User: How can a small protein grip a surface where long, positively charged side chains mingle with nonpolar patches? The target is a bacterial HEPN domain-containing protein.

Target sequence: MDPNNYKDWLDIANERAADADGILKNRSQSIGSVYMAGYAIECSLKALLRYRNKPFPKHGNQGHNLRGLWKAAEFSVTDIRDSTGAKTFFIDKWDTSLRYQLTCNSSLTMAELVNGAKQLTGYIQSQIRRQSGRRR

Starting minibinder: SDEELEDLADNFFLQGPEEFDDYVAETISSKSKSAKSKDDKKKLKEAKSKLKELKKLEKKAWSKSMQREIDLIDEIVDLLLDV

Predicted starting complex, target first:
């Protein structure tokens, strides 16, 4: 059953984040942590778009296109300060084909990449909080 | 300035926590030197305690700390804007 409202999407995003953390903690070199981290970002973006009552593809290649979802959220890639490349990895290189790979096409560790995903999801979720009127 | 504090809070996650954390610590120190009311001093002490908690969460697992981090950032900003 697909999520119905923005809070359901947030719950799923948080579950994927927990999955990424758990994998990273127990299998620090497994691409599985980065794979789950990308879904945490995707679901956070979908929560924001749902909150704004904007359409987005739920399935297929476009539903997993993080760059497309970032742009649909009206966020700019140039606003991302990314000295390590950990955040832009998810915008530019993450996709579902990673489930068939042992490594990311990146010089960064899985921990560094997961930290970049933490930063992206934090930004997205703080935007939902701010737009909901929970801050001045 | 209040505007700079809000900008650092908005960008906490995209630009990294250190600028926010340092600016808040400096703001607490500066406002503590000039604070005169018991209420303002209480708010500054509360902001300092929340900053300590926030800094600990910055190093912890992503998933369960995120909403508390967002809450703490907002609460710190609200406290400092009121002082």
């Amino acid at each position: 059953m697909d999520p119905n409202n923005y809070k359901d999407w947030l719950d799923i995003a948080n579950e994927r984040a927990a999955d990424a953390d758990g994998i990273l903690k127990n299998r620090s070199q497994s691409i599985g942590s980065v794979y789950m981290a990308g879904y945490a970002i995707e679901c956070s973006l979908k929560a924001l778009l749902r909150y704004r009552n904007k359409p987005f593809p739920k399935h297929g290649n476009q539903g997993h296109n993080l760059r497309g979802l970032w742009k649909a959220a009206e966020f700019s890639v140039t606003d991302i300060r990314d000295s390590t490349g950990a955040k832009t990895f998810f915008i530019d290189k993450w996709d579902t084909s990673l489930r068939y790979q042992l490594t990311c096409n990146s010089s960064l560790t899985m921990a560094e990449l997961v930290n970049g995903a933490k930063q992206l999801t934090g930004y997205i979720q703080s935007q939902i909080r701010r737009q909901s009127g929970r801050r001045r | 300035s209040d505007e700079e504090l809000e900008d650092l809070a908005d960008n906490f996650f995209l630009q990294g926590p250190e600028e926010f954390d340092d600016y808040v610590a400096e703001t607490i120190s500066s406002k503590s030197k000039s604070a005169k009311s018991k209420d303002d001093k209480k708010k500054l002490k509360e902001a300092k305690s929340k900053l300590k908690e926030l800094k600990k969460l910055e190093k912890k697992a992503w998933s369960k700390s995120m909403q508390r981090e967002i809450d703490l950032i907002d609460e710190i900003v609200d406290l400092l804007l009121d002082v």

Expert: It must make up for the water it displaces from charged groups while fitting the surface between them. All structures and binding effects here come from computation, not experiment. Each candidate modifies the working design, the best one so far.

User: What does Ile70Lys + Asp82Ala do?

Expert: It is predicted to bind far worse. Ile70 rests against the target's Gln125, Ser126 and Arg129, while Asp82 has no lasting contact. Lysine might repel Arg129, but this candidate cannot be placed reliably, and neither edit is isolated.

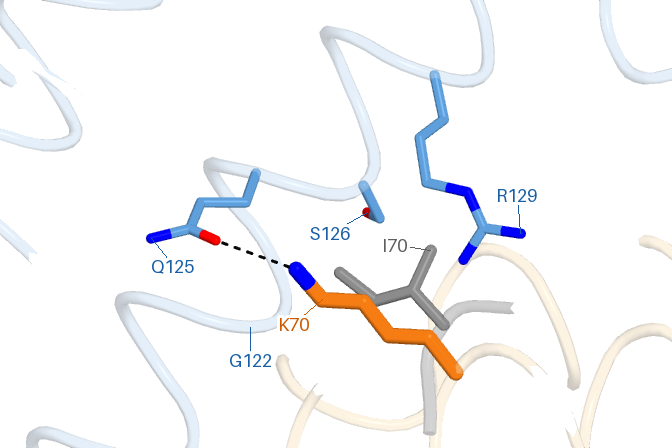
Ile70Lys near target Gln125, Ser126 and Arg129, with the old side chain gray, the new one orange and target residues blue. The close-ups each come from a single predicted structure, whose polar contacts are dashed; the text goes by what most predictions agree on, which may be fewer bonds.

User: And Ile70Leu + Asp71Glu?

Expert: This is predicted to bind better and becomes the working design. Leucine keeps isoleucine's neighbors, while Glu71 gives up aspartate's salt bridge to target Arg129. Among other shifts, binder Gln67 trades a hydrogen bond to Arg129 for one to target Asn14. The pair shares the credit.

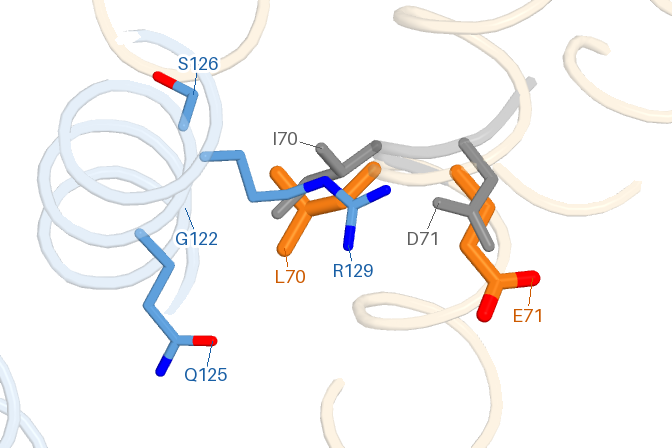
Ile70Leu + Asp71Glu beside target Gln125, Ser126 and Arg129.

User: What about Leu14Phe?

Expert: A stronger binder is expected, so the edit stays. In helix 1, leucine touches target Ile80 and Tyr123 and makes a backbone hydrogen bond to Lys87. Phenylalanine preserves these and also lies against Trp70 and Lys87, suggesting that its ring fills this largely nonpolar patch more fully.

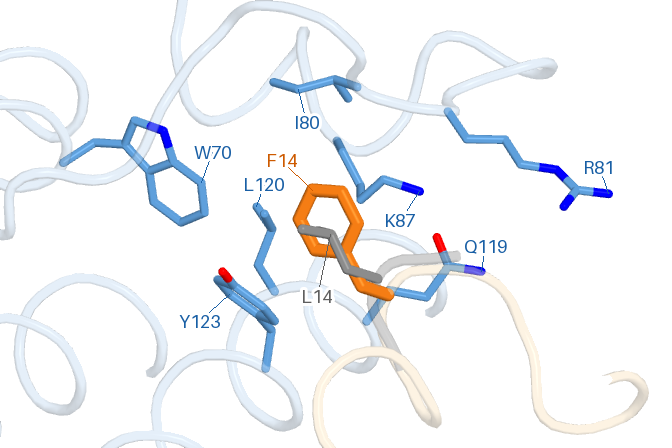
Leu14Phe among target Trp70, Ile80, Lys87 and Tyr123.

User: Ser63Val + Asp78Ala?

Expert: The pair is predicted to bind far worse, and no dependable complex emerges. Valine lacks the hydroxyl that Ser63 offers target Asp21, and alanine removes a charge at the fringe of target Arg134, Arg135 and Arg136. Either could contribute.

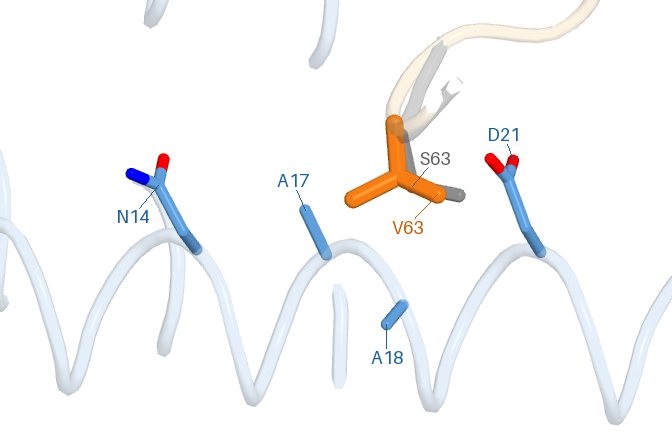
Ser63Val beside target Ala17, Ala18 and Asp21.

User: How does Phe14Glu + Glu71Asp fare?

Expert: It is expected to be a weaker binder. Glu14 forms a salt bridge with target Lys87, and Asp71 pairs with Arg129 and Arg134, but the ring's contacts with Trp70 and Ile80 vanish. The new charge pairs apparently cannot replace that nonpolar fit.

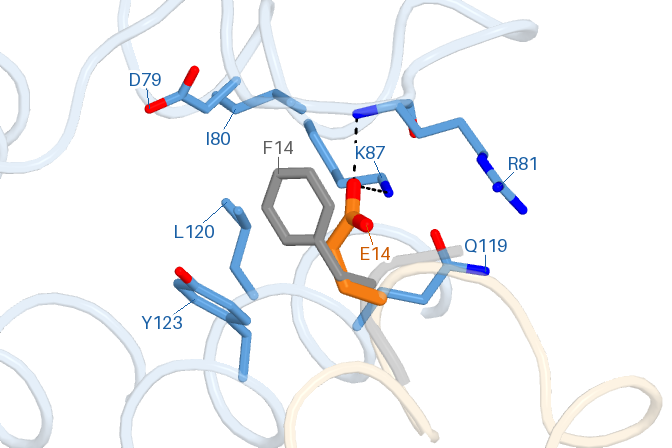
Phe14Glu near target Ile80, Arg81, Lys87 and Tyr123.

User: Leu81Ile?

Expert: This candidate is predicted to bind worse. Near the end of helix 4, Leu81 leans on target Arg136, whereas isoleucine finds no consistent partner. Branching closer to the backbone may shorten its reach.

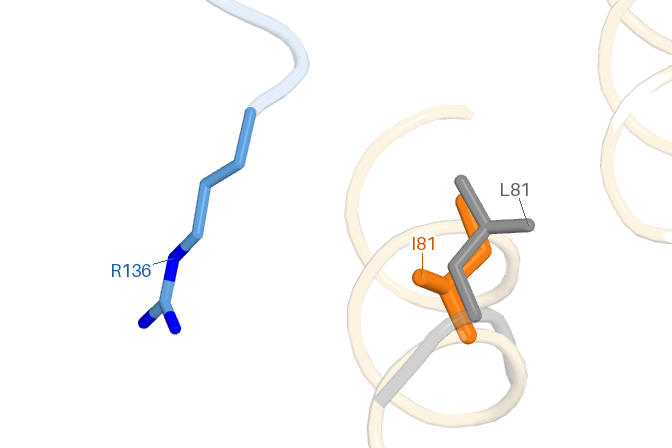
Leu81Ile beside target Arg136.

User: What happens with Gln15Asn?

Expert: It is predicted to bind better and is carried forward. Both amides sit against target Arg81, and binder Leu81 loses its contact with Arg136, so the contacts do not explain the gain.

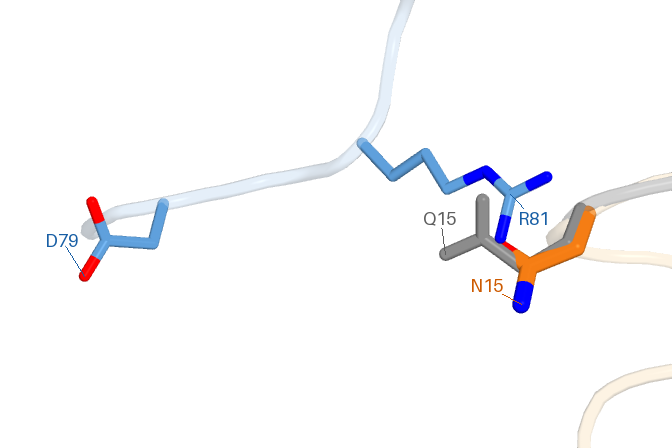
Gln15Asn near target Asp79 and Arg81.

User: Trp62Phe?

Expert: A weaker binder is expected. Tryptophan extends from helix 4 into an alanine-rich target pocket and hydrogen-bonds to Thr121. Phenylalanine stays there but loses that bond and contact with Ala37 and Ala117, probably because its ring is smaller and has no NH donor.

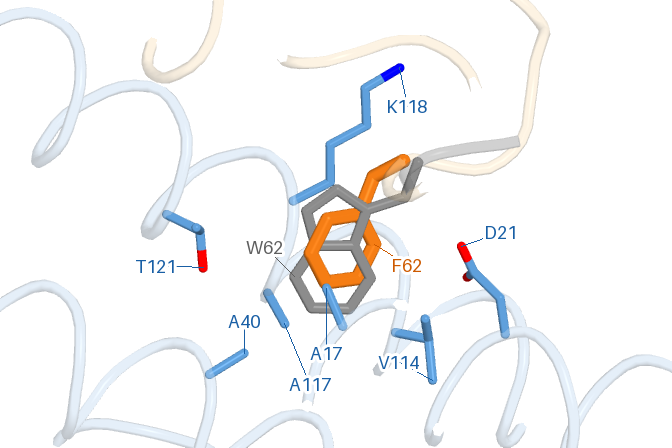
Trp62Phe among target Ala17, Ala40, Val114, Ala117 and Thr121.

User: And Glu69Trp?

Expert: That is predicted to bind far worse. Tryptophan still touches target Lys118 but cannot form glutamate's salt bridge, and binder Phe13, Asn15 and Met66 also lose contacts. The negative charge seems more useful here than bulk.

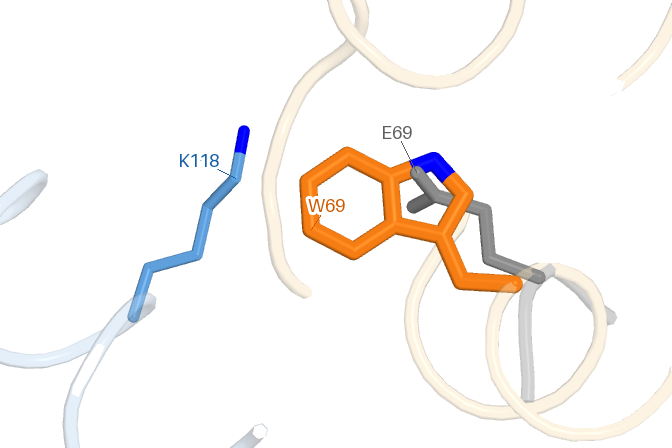
Glu69Trp beside target Lys118.

User: What does Asn15Gly do?

Expert: It is expected to give a much weaker binder. With no side chain, position 15 loses its hold on target Arg81. Glycine's flexibility may also loosen helix 1.

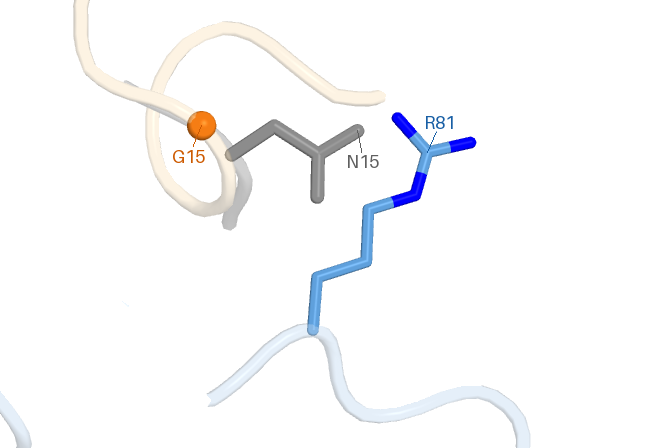
Asn15Gly beside target Arg81.

User: Asp10Glu + Leu70Phe?

Expert: Together they are predicted to bind far worse. Glu10 keeps the salt bridge to target Arg130 and adds hydrogen bonds to Ser126 and Gln127, while Phe70 additionally reaches Gly122. However, binder Ser63, Met66 and Gln67 lose contacts with target Asp21, Thr121 and Asn14, respectively. The larger side chains may displace helix 4, though their effects cannot be separated.

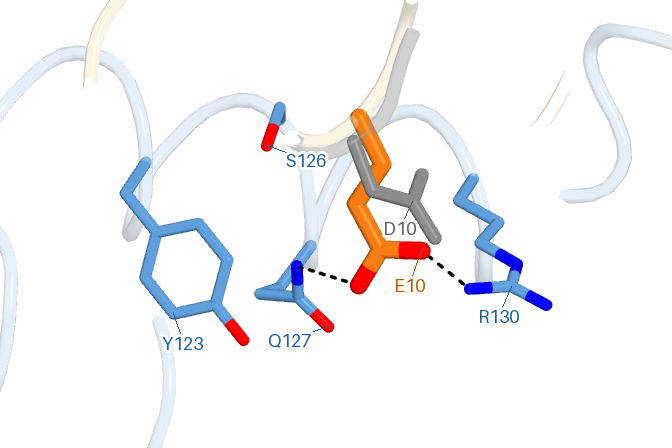
Asp10Glu near target Ser126, Gln127 and Arg130.

User: How about Asn15Trp + Leu70Gln?

Expert: A much weaker binder is expected. The edits put a bulky ring where Asn15 meets target Arg81, and an amide where Leu70 meets Gln125, Ser126 and Arg129. The resulting arrangement is too uncertain to interpret.

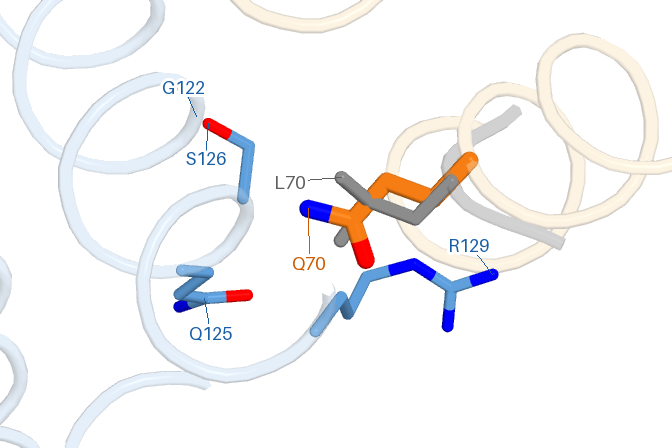
Leu70Gln near target Gln125, Ser126 and Arg129.

User: And Leu70Gln alone?

Expert: It too is predicted to bind far worse. Glutamine retains only target Arg129 from leucine's contacts, and binder Gln67 loses its hydrogen bond to Gln125. Although these target residues are polar, their carbon atoms may offer a surface better suited to leucine.

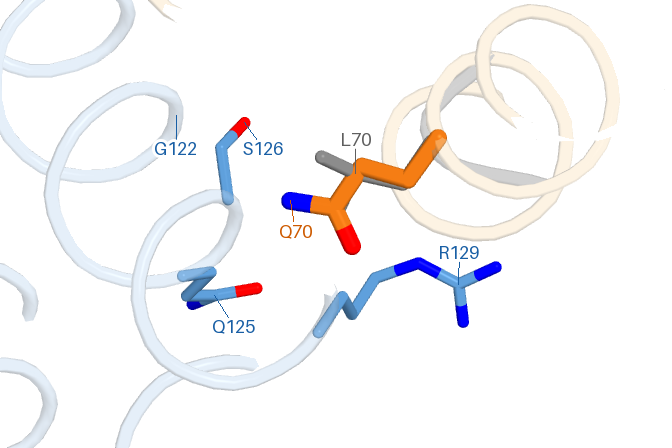
Leu70Gln with target Gly122, Gln125, Ser126 and Arg129.

User: Ser63Phe?

Expert: This is predicted to bind about equally well, so the working design keeps serine. The side-chain hydrogen bond to target Asp21 goes, and Phe63 enters the pocket used by binder Trp62, which shifts toward target Lys25. One ring appears to stand in for the other without net benefit.

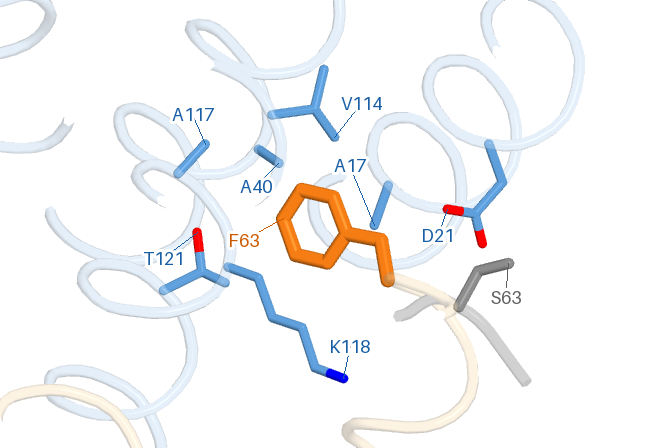
Ser63Phe among target Ala17, Asp21, Val114 and Thr121.

User: What about Phe14Glu by itself?

Expert: It is expected to be a far weaker binder. Glutamate gains a hydrogen bond to target Arg81's backbone but loses the ring's fit against Trp70, Ile80, Lys87 and Leu120. The drop is milder alongside Glu71Asp, suggesting that the salt bridges in that candidate partly compensate.

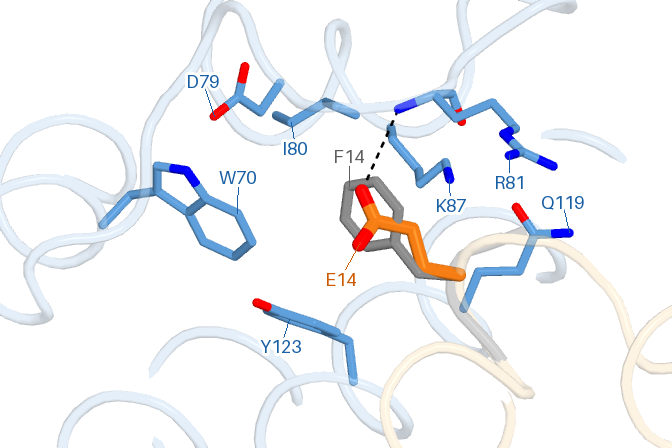
Phe14Glu among target Trp70, Ile80, Arg81 and Lys87.

User: Asp74Ala?

Expert: The design is predicted to bind far worse. Asp74, on helix 4, forms a salt bridge with target Arg129, which alanine only grazes. Losing that charge pair is the likely cost.

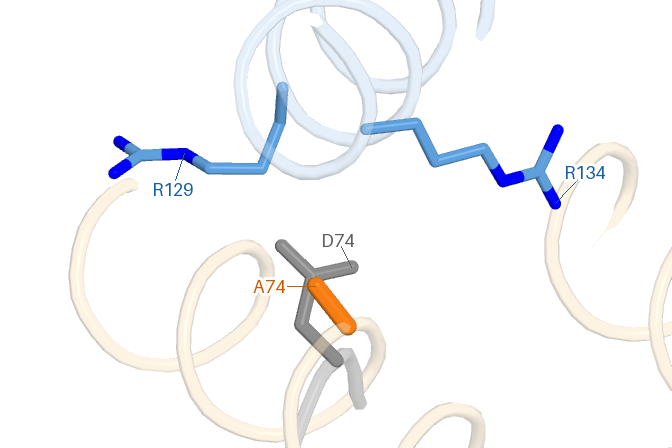
Asp74Ala near target Arg129 and Arg134.

User: What does Leu70Ile do?

Expert: A much weaker binder is expected. Isoleucine touches the same target residues, but binder Gln67 loses its bond to target Asn14, and Ser63 sits less snugly against target Asp21. Branching may affect how helix 4 settles, which supports a role for leucine in the earlier paired gain.

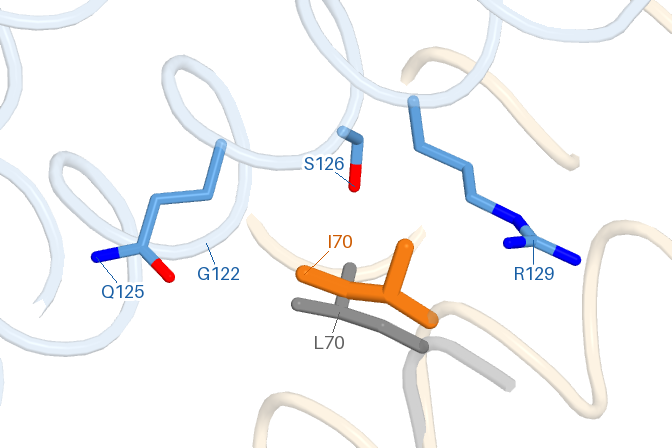
Leu70Ile beside target Gln125, Ser126 and Arg129.

User: Phe13Val + Asp74Tyr?

Expert: This combination is predicted to bind far worse, with no trustworthy placement on the target. It removes both the ring lying across target Lys118, Gln119 and Gly122 and the charge paired with Arg129, so the blame cannot be divided.

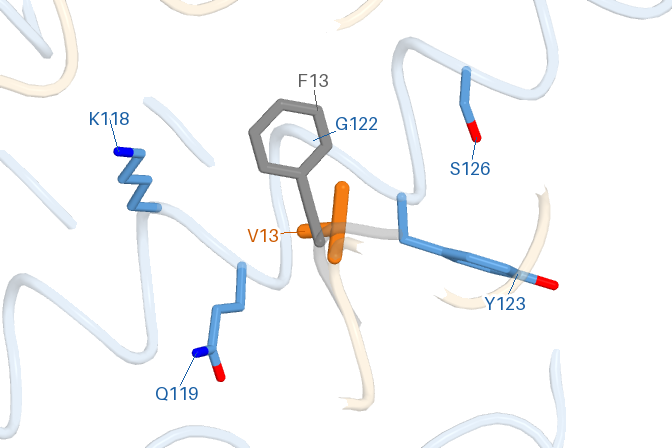
Phe13Val near target Lys118, Gln119 and Gly122.

User: And Phe13Pro?

Expert: It is expected to be a far weaker binder, and its position on the target is unresolved. Proline removes the same ring and, lacking a backbone NH, may also disrupt helix 1.

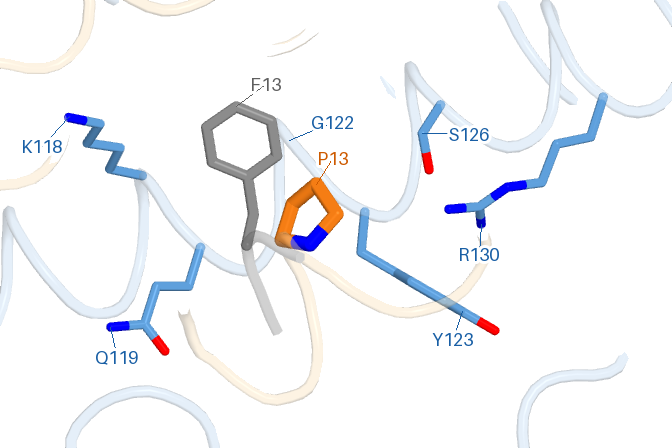
Phe13Pro near target Lys118, Gln119, Gly122 and Tyr123.

User: Which design comes out best?

Expert: The one carrying Leu14Phe + Gln15Asn + Ile70Leu + Asp71Glu. It is predicted to bind far better than the starting design, with a confidently modelled interface.

Final sequence: SDEELEDLADNFFFNGPEEFDDYVAETISSKSKSAKSKDDKKKLKEAKSKLKELKKLEKKAWSKSMQRELELIDEIVDLLLDV

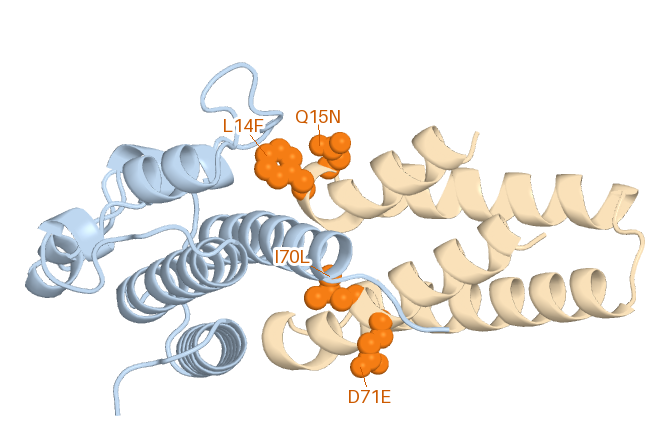
The whole final complex, with the target pale blue, the binder pale orange and side chains that differ from the start as orange spheres.

User: So what does this target want from a binder?

Expert: The predictions favor well-fitted nonpolar side chains flanked by acidic ones. On binder helix 1, that means Phe14 in the patch around target Trp70, Ile80 and Tyr123, probably a ring at 13 over Gly122, and asparagine at 15 against Arg81. On helix 4, they favor Trp62 in the alanine-rich pocket and specifically leucine at 70, with Ser63 and Gln67 supplying hydrogen bonds.

Binder Glu69 and Asp74 appear to need their negative charges for target Lys118 and Arg129. Binder Asp10, Glu19 and Asp82 also pair with target arginines, though no candidate isolates their value.

The predictions argue against glutamate at 14, glutamine or isoleucine at 70, isoleucine at 81, a smaller ring at 62, proline at 13 and glycine at 15. Extra contacts at an edited position are no guarantee of better predicted binding, especially when others are lost elsewhere.